# Fitting a helical minibinder to a YtkA-like domain

A surface of strands and loops poses a mixed chemical problem. Greasy side chains lie next to charged ones and to exposed backbone groups, so a binder has to cover the first while giving the others something in exchange for the water it displaces. Here that surface belongs to the YtkA-like domain-containing protein of Kurthia zopfii, and the binder is a helical miniprotein of 83 residues. All structures and changes in binding below are computed predictions, not experimental observations.

Target sequence: MMKKWAILLFLVATILAGCTDKGEKVQAEPSTMIEVKVDYLVDEKQPFKKELPLSVHVTQGKEDVDDATSVKFEIWNSGEREQGKQYDAKLKGKGVYEAAVPIAKEGVYYVYAHTEARGLHVMPKKQFIIGNPDLKKVKKE

Starting binder: SEEERERRRAIRELREALEEFLKNAEKYGKDAEEIAETFKKLIEKAEKGDNKALFNAIYLMRVIKNIPPEDVAQHAKILKGKL

Here is the predicted structure of the unmutated complex.
């Protein structure tokens, strides 16, 4: 896995590290070779409340992406993926997309941030620990 | 150029991943044909210089390698819509 991925990371890193405008660059190739990143802004450990605030920062290089076609949070309690729900996120500005999602009980939850932006599909997953569940009984997902 | 060499290497890796997917296609049941077709078409577009298709193909490869087979089909369906 990681070995083959390392080659693709070098391609992205080469493009991102491109100080090509300072060197002998023949033609400019900014942005077209830069992936879209989606980073969670909310910590894994959360108190048990009626709602979980979900937030992501969508970027491409150093640019905040305010024009994502769609950002949706799919959230489920561990072991209950079929009971999971999707919630549309709203742009708050500067590439930040948010939703408050209802939470009925303590537990370990998983979230996919379904993001469609700039013709790219990116869908990072994050675990959330809500309240004080028994972590030994949780399905790893 | 260096970028061109890295692009060709990435496409070769994607083609190898498609071959590996096909060898293990039974894990994906009914979805195997759609995933393979989508992956193949993304790679073909990447070979023609479509950088969005290149990154989408790379993402599909990451998905195939890292998430359960039952979840892979939803990614492929979304990516098929971008062809």
């Amino acid at each position: 896995m990681m070995k083959k991925w390392a080659i693709l990371l070098f391609l992205v890193a080469t493009i991102l590290a491109g100080c090509t405008d300072k060197g002998e660059k023949v033609q400019a190739e900014p942005s077209t070779m830069i992936e879209v990143k989606v980073d969670y802004l909310v910590d894994e450990k959360q108190p048990f409340k009626k709602e979980l605030p979900l937030s992501v920062h969508v970027t491409q290089g150093k640019e905040d992406v305010d024009d994502a076609t769609s950002v949706k949070f799919e959230i489920w309690n561990s072991g209950e993926r079929e009971q999971g729900k999707q919630y549309d996120a709203k742009l708050k500005g500067k590439g930040v997309y948010e939703a408050a999602v209802p939470i009925a009980k303590e537990g370990v939850y998983y979230v996919y941030a379904h993001t469609e932006a700039r013709g790219l599909h990116v869908m990072p997953k994050k675990q959330f620990i809500i309240g004080n569940p028994d972590l030994k009984k949780v399905k790893k997902e | 150029s260096e970028e061109e060499r890295e692009r060709r290497r990435a496409i070769r890796e994607l083609r190898e991943a498609l071959e590996e997917f096909l060898k293990n296609a039974e894990k994906y049941g009914k979805d195997a044909e759609e995933i393979a077709e989508t992956f193949k078409k993304l790679i073909e577009k990447a070979e023609k210089g479509d950088n969005k298709a290149l990154f989408n193909a790379i993402y599909l490869m990451r998905v195939i390698k890292n998430i359960p087979p039952e979840d892979v089909a939803q990614h492929a369906k979304i990516l098929k819509g971008k062809l």

At the start, binder helix 3 lies against target residues M33 to E35 and G119 to M123, while helix 4 reaches target R81, E116 and H121. Each step makes one or two replacements in the baseline, meaning the best design so far.

## 1. Q74R

The replacement Q74R, in helix 4, is predicted to impair binding. The original glutamine only grazes target E74, R81, H114 and M123. Arginine might be repelled by target R81, but the variant has no reliable pose in which to check that idea. The baseline stands.

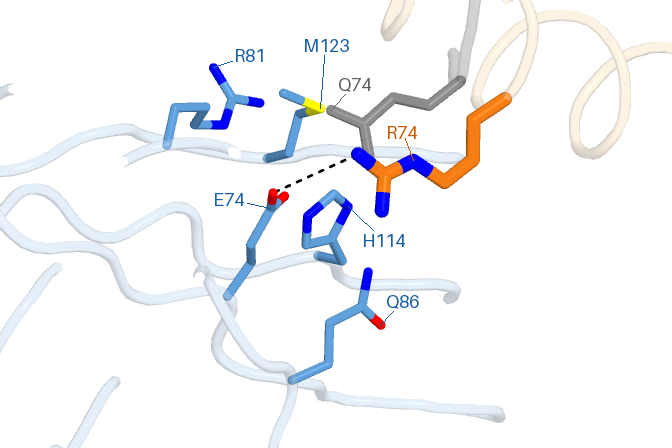
Q74R near target E74, R81, H114 and M123, with the old side chain gray, the new one orange and target residues blue. These views use one predicted model apiece and draw its polar contacts as dashes; the text goes by what most predictions agree on, which may be fewer bonds.

## 2. K82E

Reversing a charge in helix 4 with K82E is predicted to destabilize the complex. Lysine forms a salt bridge with target E116 and rests against G119 and H121. Glutamate keeps the latter contacts and hydrogen-bonds to H121, but the bridge is gone. The binder also shifts, separating its D71 from target R81. The new bond apparently cannot repay the lost charge pairs, and K82 stays.

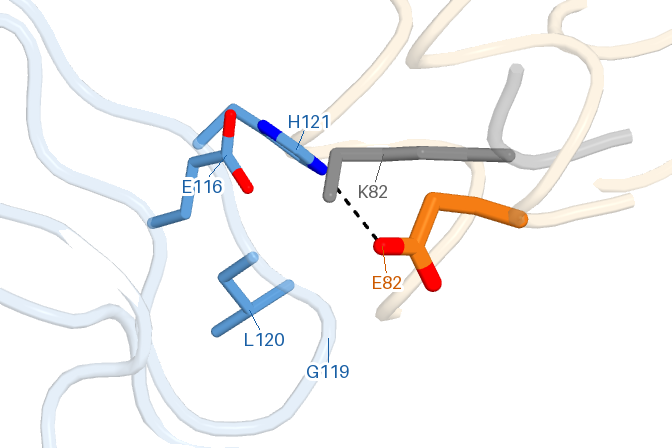
K82E beside target E116, G119, L120 and H121.

## 3. E16G and N66E

Together, E16G in helix 1 and N66E in helix 3 are predicted to impair binding. The pose moves, but neither position has a lasting target contact before or after, so contacts offer no explanation. Glycine may weaken its helix, though the pair cannot be judged separately. Both are dropped.

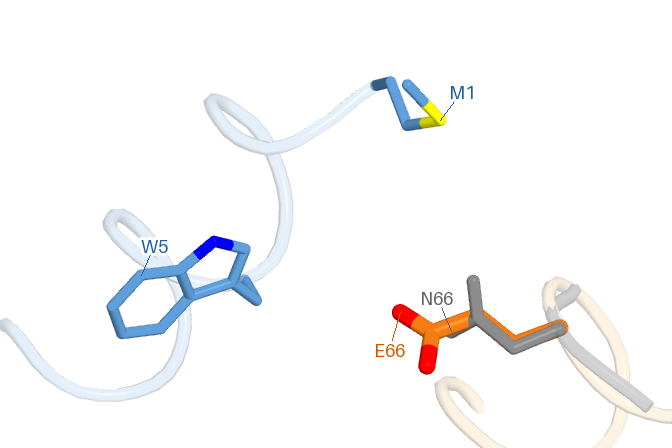
N66E with target M1 and W5.

## 4. E3Q and E6P

Pairing E3Q with E6P in helix 1 is predicted to destabilize the complex. Position 3 trades a faint touch on target E29 and M33 for one on L9, and position 6 makes no steady contact either way. In the shifted pose, binder K52 gains contact with target T32. Proline could disturb the helix, but its effect is not isolated. Neither replacement is kept.

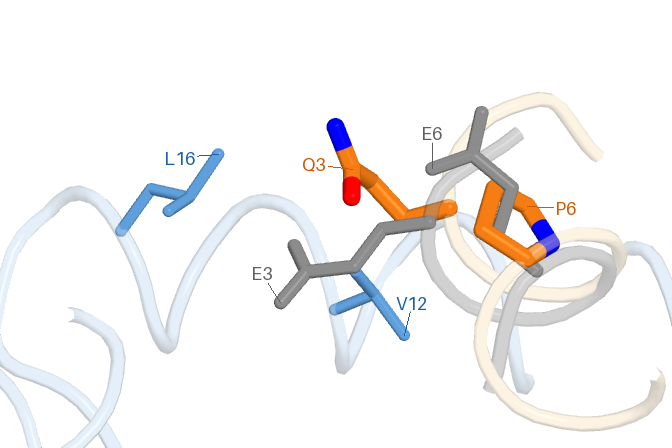
E3Q and E6P with target V12 and L16, the old binder overlaid on the new pose.

## 5. K65Y

With K65Y in helix 3, predicted binding is essentially unchanged. Although the binder shifts, neither lysine nor tyrosine holds a contact with the target, so the ring seems to have nothing to cover. The baseline keeps lysine.

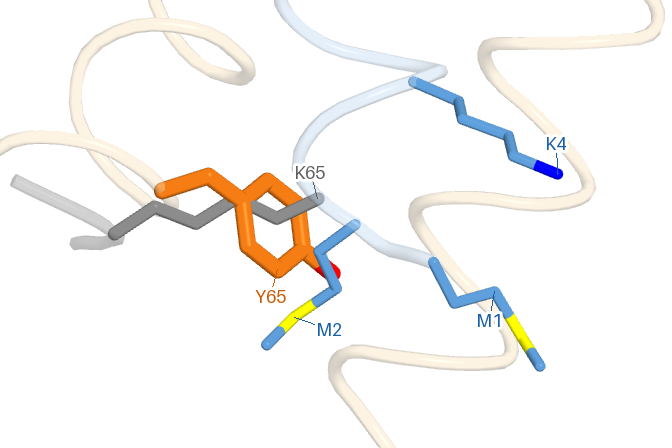
K65Y with target M1, M2 and K4.

## 6. D71N

D71N, in helix 4, is predicted to impair binding. Aspartate makes a salt bridge with target R81, whereas the similarly sized but neutral asparagine hardly reaches it. The pose changes too, taking binder K82 off target H121. The charge itself appears to matter, and D71 remains.

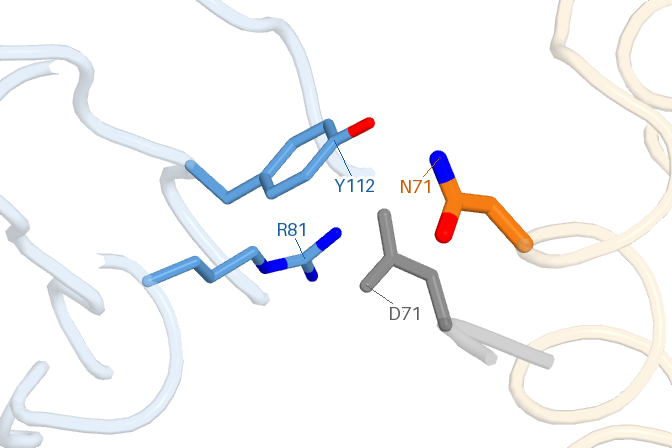
D71N beside target R81 and Y112.

## 7. K82Q

A neutral replacement in helix 4, K82Q, is predicted to destabilize the complex. Glutamine cannot reproduce lysine's salt bridge to target E116, and its placement is too uncertain to describe. Since both an acid and an amide fall short here, positive charge is probably useful. The starting design is still the baseline.

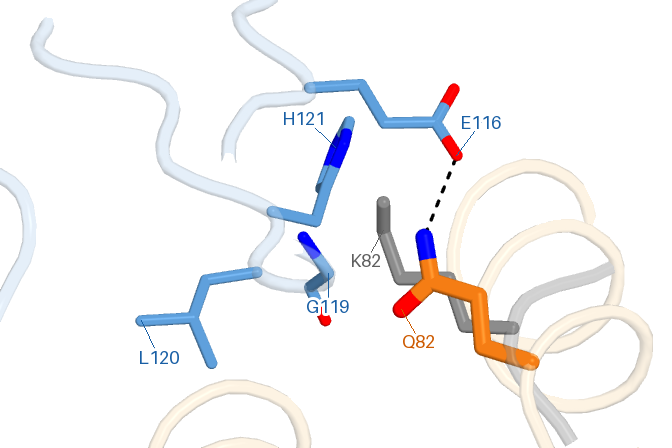
K82Q near target E116, G119, L120 and H121.

## 8. F55L

F55L, in helix 3, is predicted to improve binding greatly. Phenylalanine lies against target M33, I34 and E35. With leucine the binder resettles, and the side chain touches both M33 and L120, linking nonpolar residues from separate stretches of the target. A smaller, branched group plausibly fits between them better than a flat ring does. L55 enters the baseline.

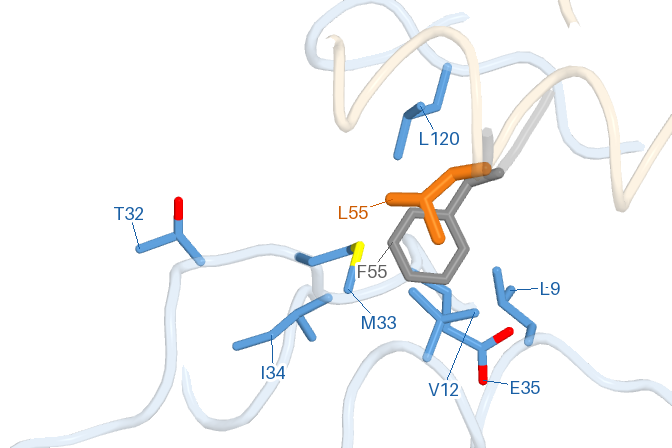
F55L among target M33, I34, E35 and L120.

## 9. N56I and N66F

Combining N56I and N66F in helix 3 is predicted to destabilize the complex severely. Binder N56 hydrogen-bonds to the backbone of target G119 and H121 while leaning on L120, and binder N66 has no steady partner. No dependable pose emerges for the variant. Isoleucine's side chain cannot form those bonds, making it the likelier cause, though N66F may contribute. Both are discarded.

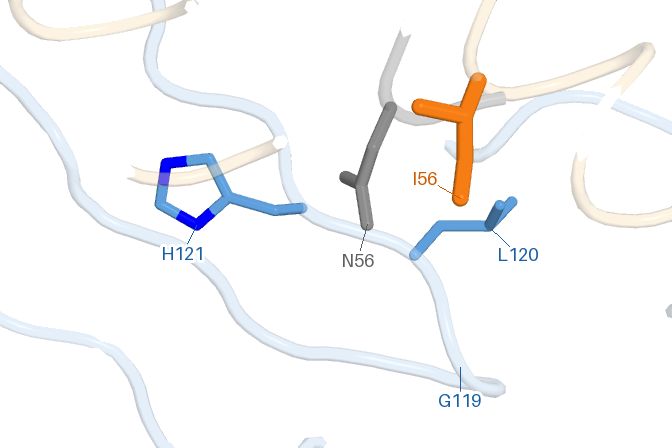
N56I beside target G119, L120 and H121.

## 10. V63L

Lengthening a helix 3 side chain with V63L is predicted to stabilize the complex. Valine makes no lasting contact, but leucine reaches target M123. The accompanying shift has costs at target H121, which loses packing from binder Y59 and L79 and a hydrogen bond from binder H75. The new hydrophobic contact seems to outweigh these, and L63 is carried forward.

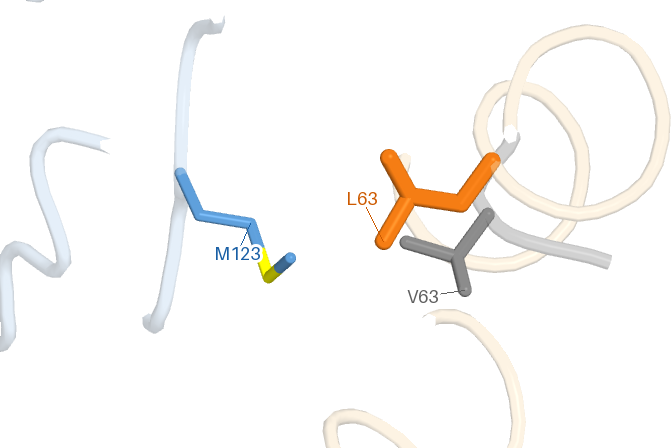
V63L next to target M123.

## 11. E3D and N56Y

E3D in helix 1, made with N56Y in helix 3, is predicted to impair binding sharply. Binder E3 only brushes target M33, while N56 bonds to the target backbone at G119 and H121. The variant cannot be placed with confidence. As in step 9, losing the compact amide is the natural suspect, although neither step changes it alone. The baseline is retained.

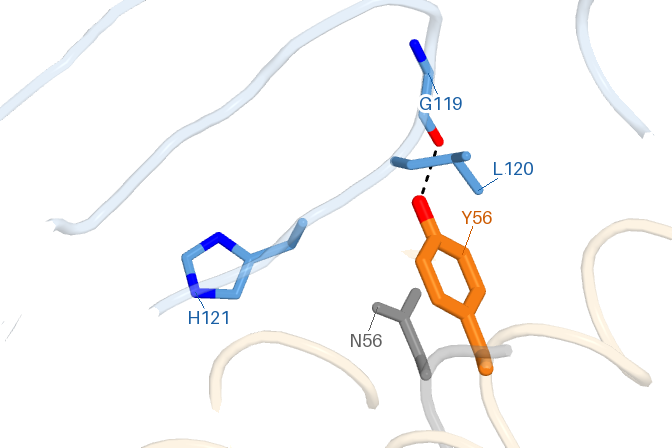
N56Y beside target G119, L120 and H121.

## 12. N51Q

The helix 3 replacement N51Q is predicted to destabilize the complex greatly. In the current baseline, asparagine hydrogen-bonds to target T32 and nestles against T32 and M33. Glutamine, one carbon longer, merely skims T32.

The binder moves and gains contacts elsewhere, including a salt bridge from its D71 to target K125, but its L63 leaves target M123 and its H75 no longer packs against target H121. Having the same amide group is apparently not enough when the reach changes. N51 stays.

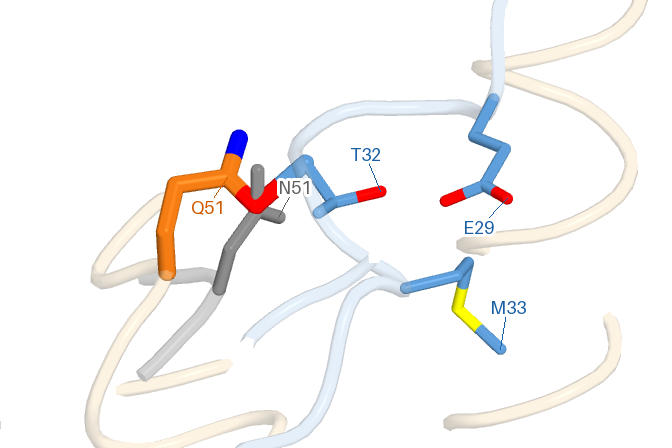
N51Q near target E29, T32 and M33.

## 13. H75Y and L79Q

Made together in helix 4, H75Y and L79Q are predicted to improve binding. Tyrosine preserves histidine's hydrogen bond to the backbone of target H121 and its packing against H121 and M123. Position 79 stays at the fringe of target H121.

The gains appear elsewhere: binder K52 meets target L120, binder Q74 hydrogen-bonds to target E74, and binder K82 bonds to the backbone of target G119. The pair may help the interface seat more closely, but neither can be credited alone. Both join the baseline.

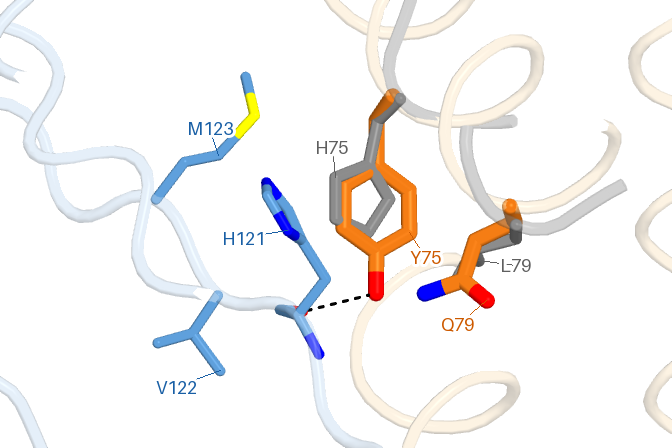
H75Y and L79Q with target H121, V122 and M123.

## 14. L63F and I78M

L63F in helix 3 plus I78M in helix 4 is predicted to impair binding severely. Position 63 still touches target M123, and position 78 still touches H121. Binder K82, however, loses its packing against target E116 and its bond to the G119 backbone. The new shapes may fit less well, but the contacts only partly explain so large a loss. Neither is adopted.

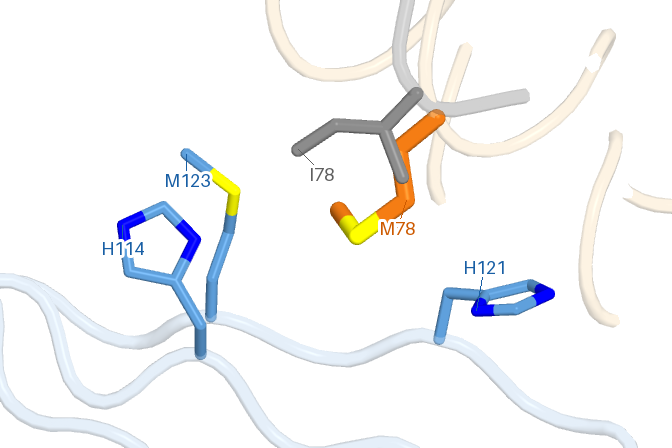
I78M near target H114, H121 and M123.

## 15. Y59P

Placing proline in helix 3 with Y59P is predicted to destabilize the complex strongly. Tyrosine lies on target V122 and hydrogen-bonds to the M123 backbone, whereas proline scarcely contacts H121. As the pose shifts, binder K52 and K82 also lose contacts. Proline probably both removes an anchor and strains the helix. Y59 is retained.

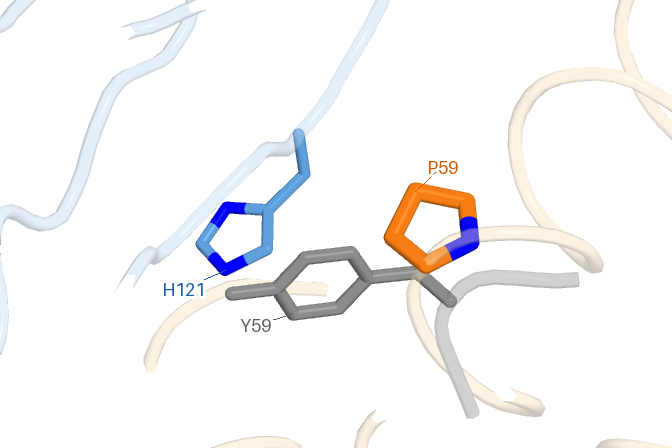
Y59P with target H121, the old binder overlaid on the new pose.

## 16. D71W

D71W, in helix 4, is predicted to impair binding heavily. Aspartate pairs with target R81 and now also hydrogen-bonds to Y112. Tryptophan spreads over target E74, W76, R81, Y112 and M123 but makes neither polar interaction, and binder K82 loses its bond to target G119. Read alongside step 6, this suggests that broader contact cannot substitute for the charge. D71 stays.

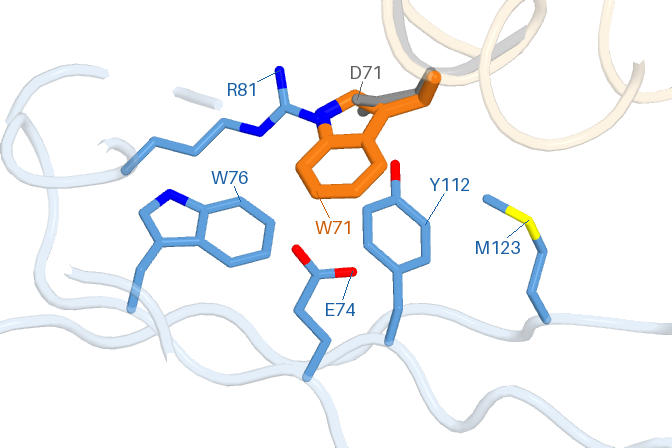
D71W among target E74, W76, R81, Y112 and M123, the old binder overlaid on the new pose.

## What this target wants

The best design carries F55L, V63L, H75Y and L79Q. It is predicted to bind far better than the start, with a confidently modelled interface.

Final binder: SEEERERRRAIRELREALEEFLKNAEKYGKDAEEIAETFKKLIEKAEKGDNKALLNAIYLMRLIKNIPPEDVAQYAKIQKGKL

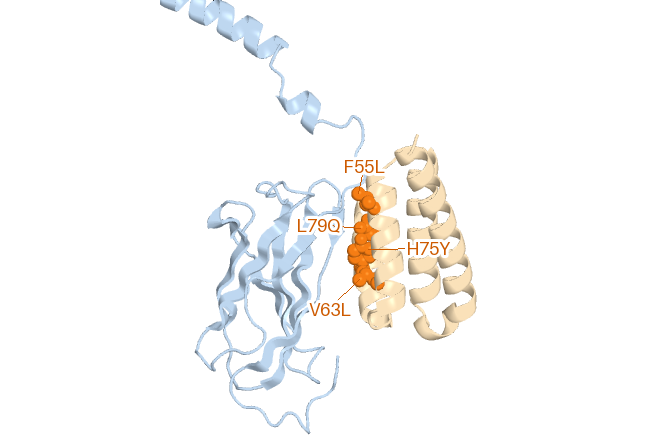
The final complex, with the target pale blue, the binder pale orange and side chains that differ from the start as orange spheres.

On binder helix 3, the predictions favor leucine at 55, between target M33 and L120, and at 63, against target M123. Around these they favor polar groups with a suitable reach: N51 beside target M33, and N56 and Y59 bonding to the target backbone at G119, H121 and M123.

On helix 4, they favor an acid at 71 facing target R81 and lysine at 82 facing target E116. Tyrosine at 75, assessed only together with glutamine at 79, covers target H121 and M123. Binder R62 on helix 3 also pairs with target E35, though no step probes it.

The predictions argue against removing the charges at binder positions 71 and 82, lengthening N51 or putting proline at 59. Less directly, they discourage trading N56 for a hydrophobic or aromatic residue, or combining phenylalanine at 63 with methionine at 78. Overall, they favor moderately sized hydrophobic side chains that leave the backbone hydrogen bonds and salt bridges intact.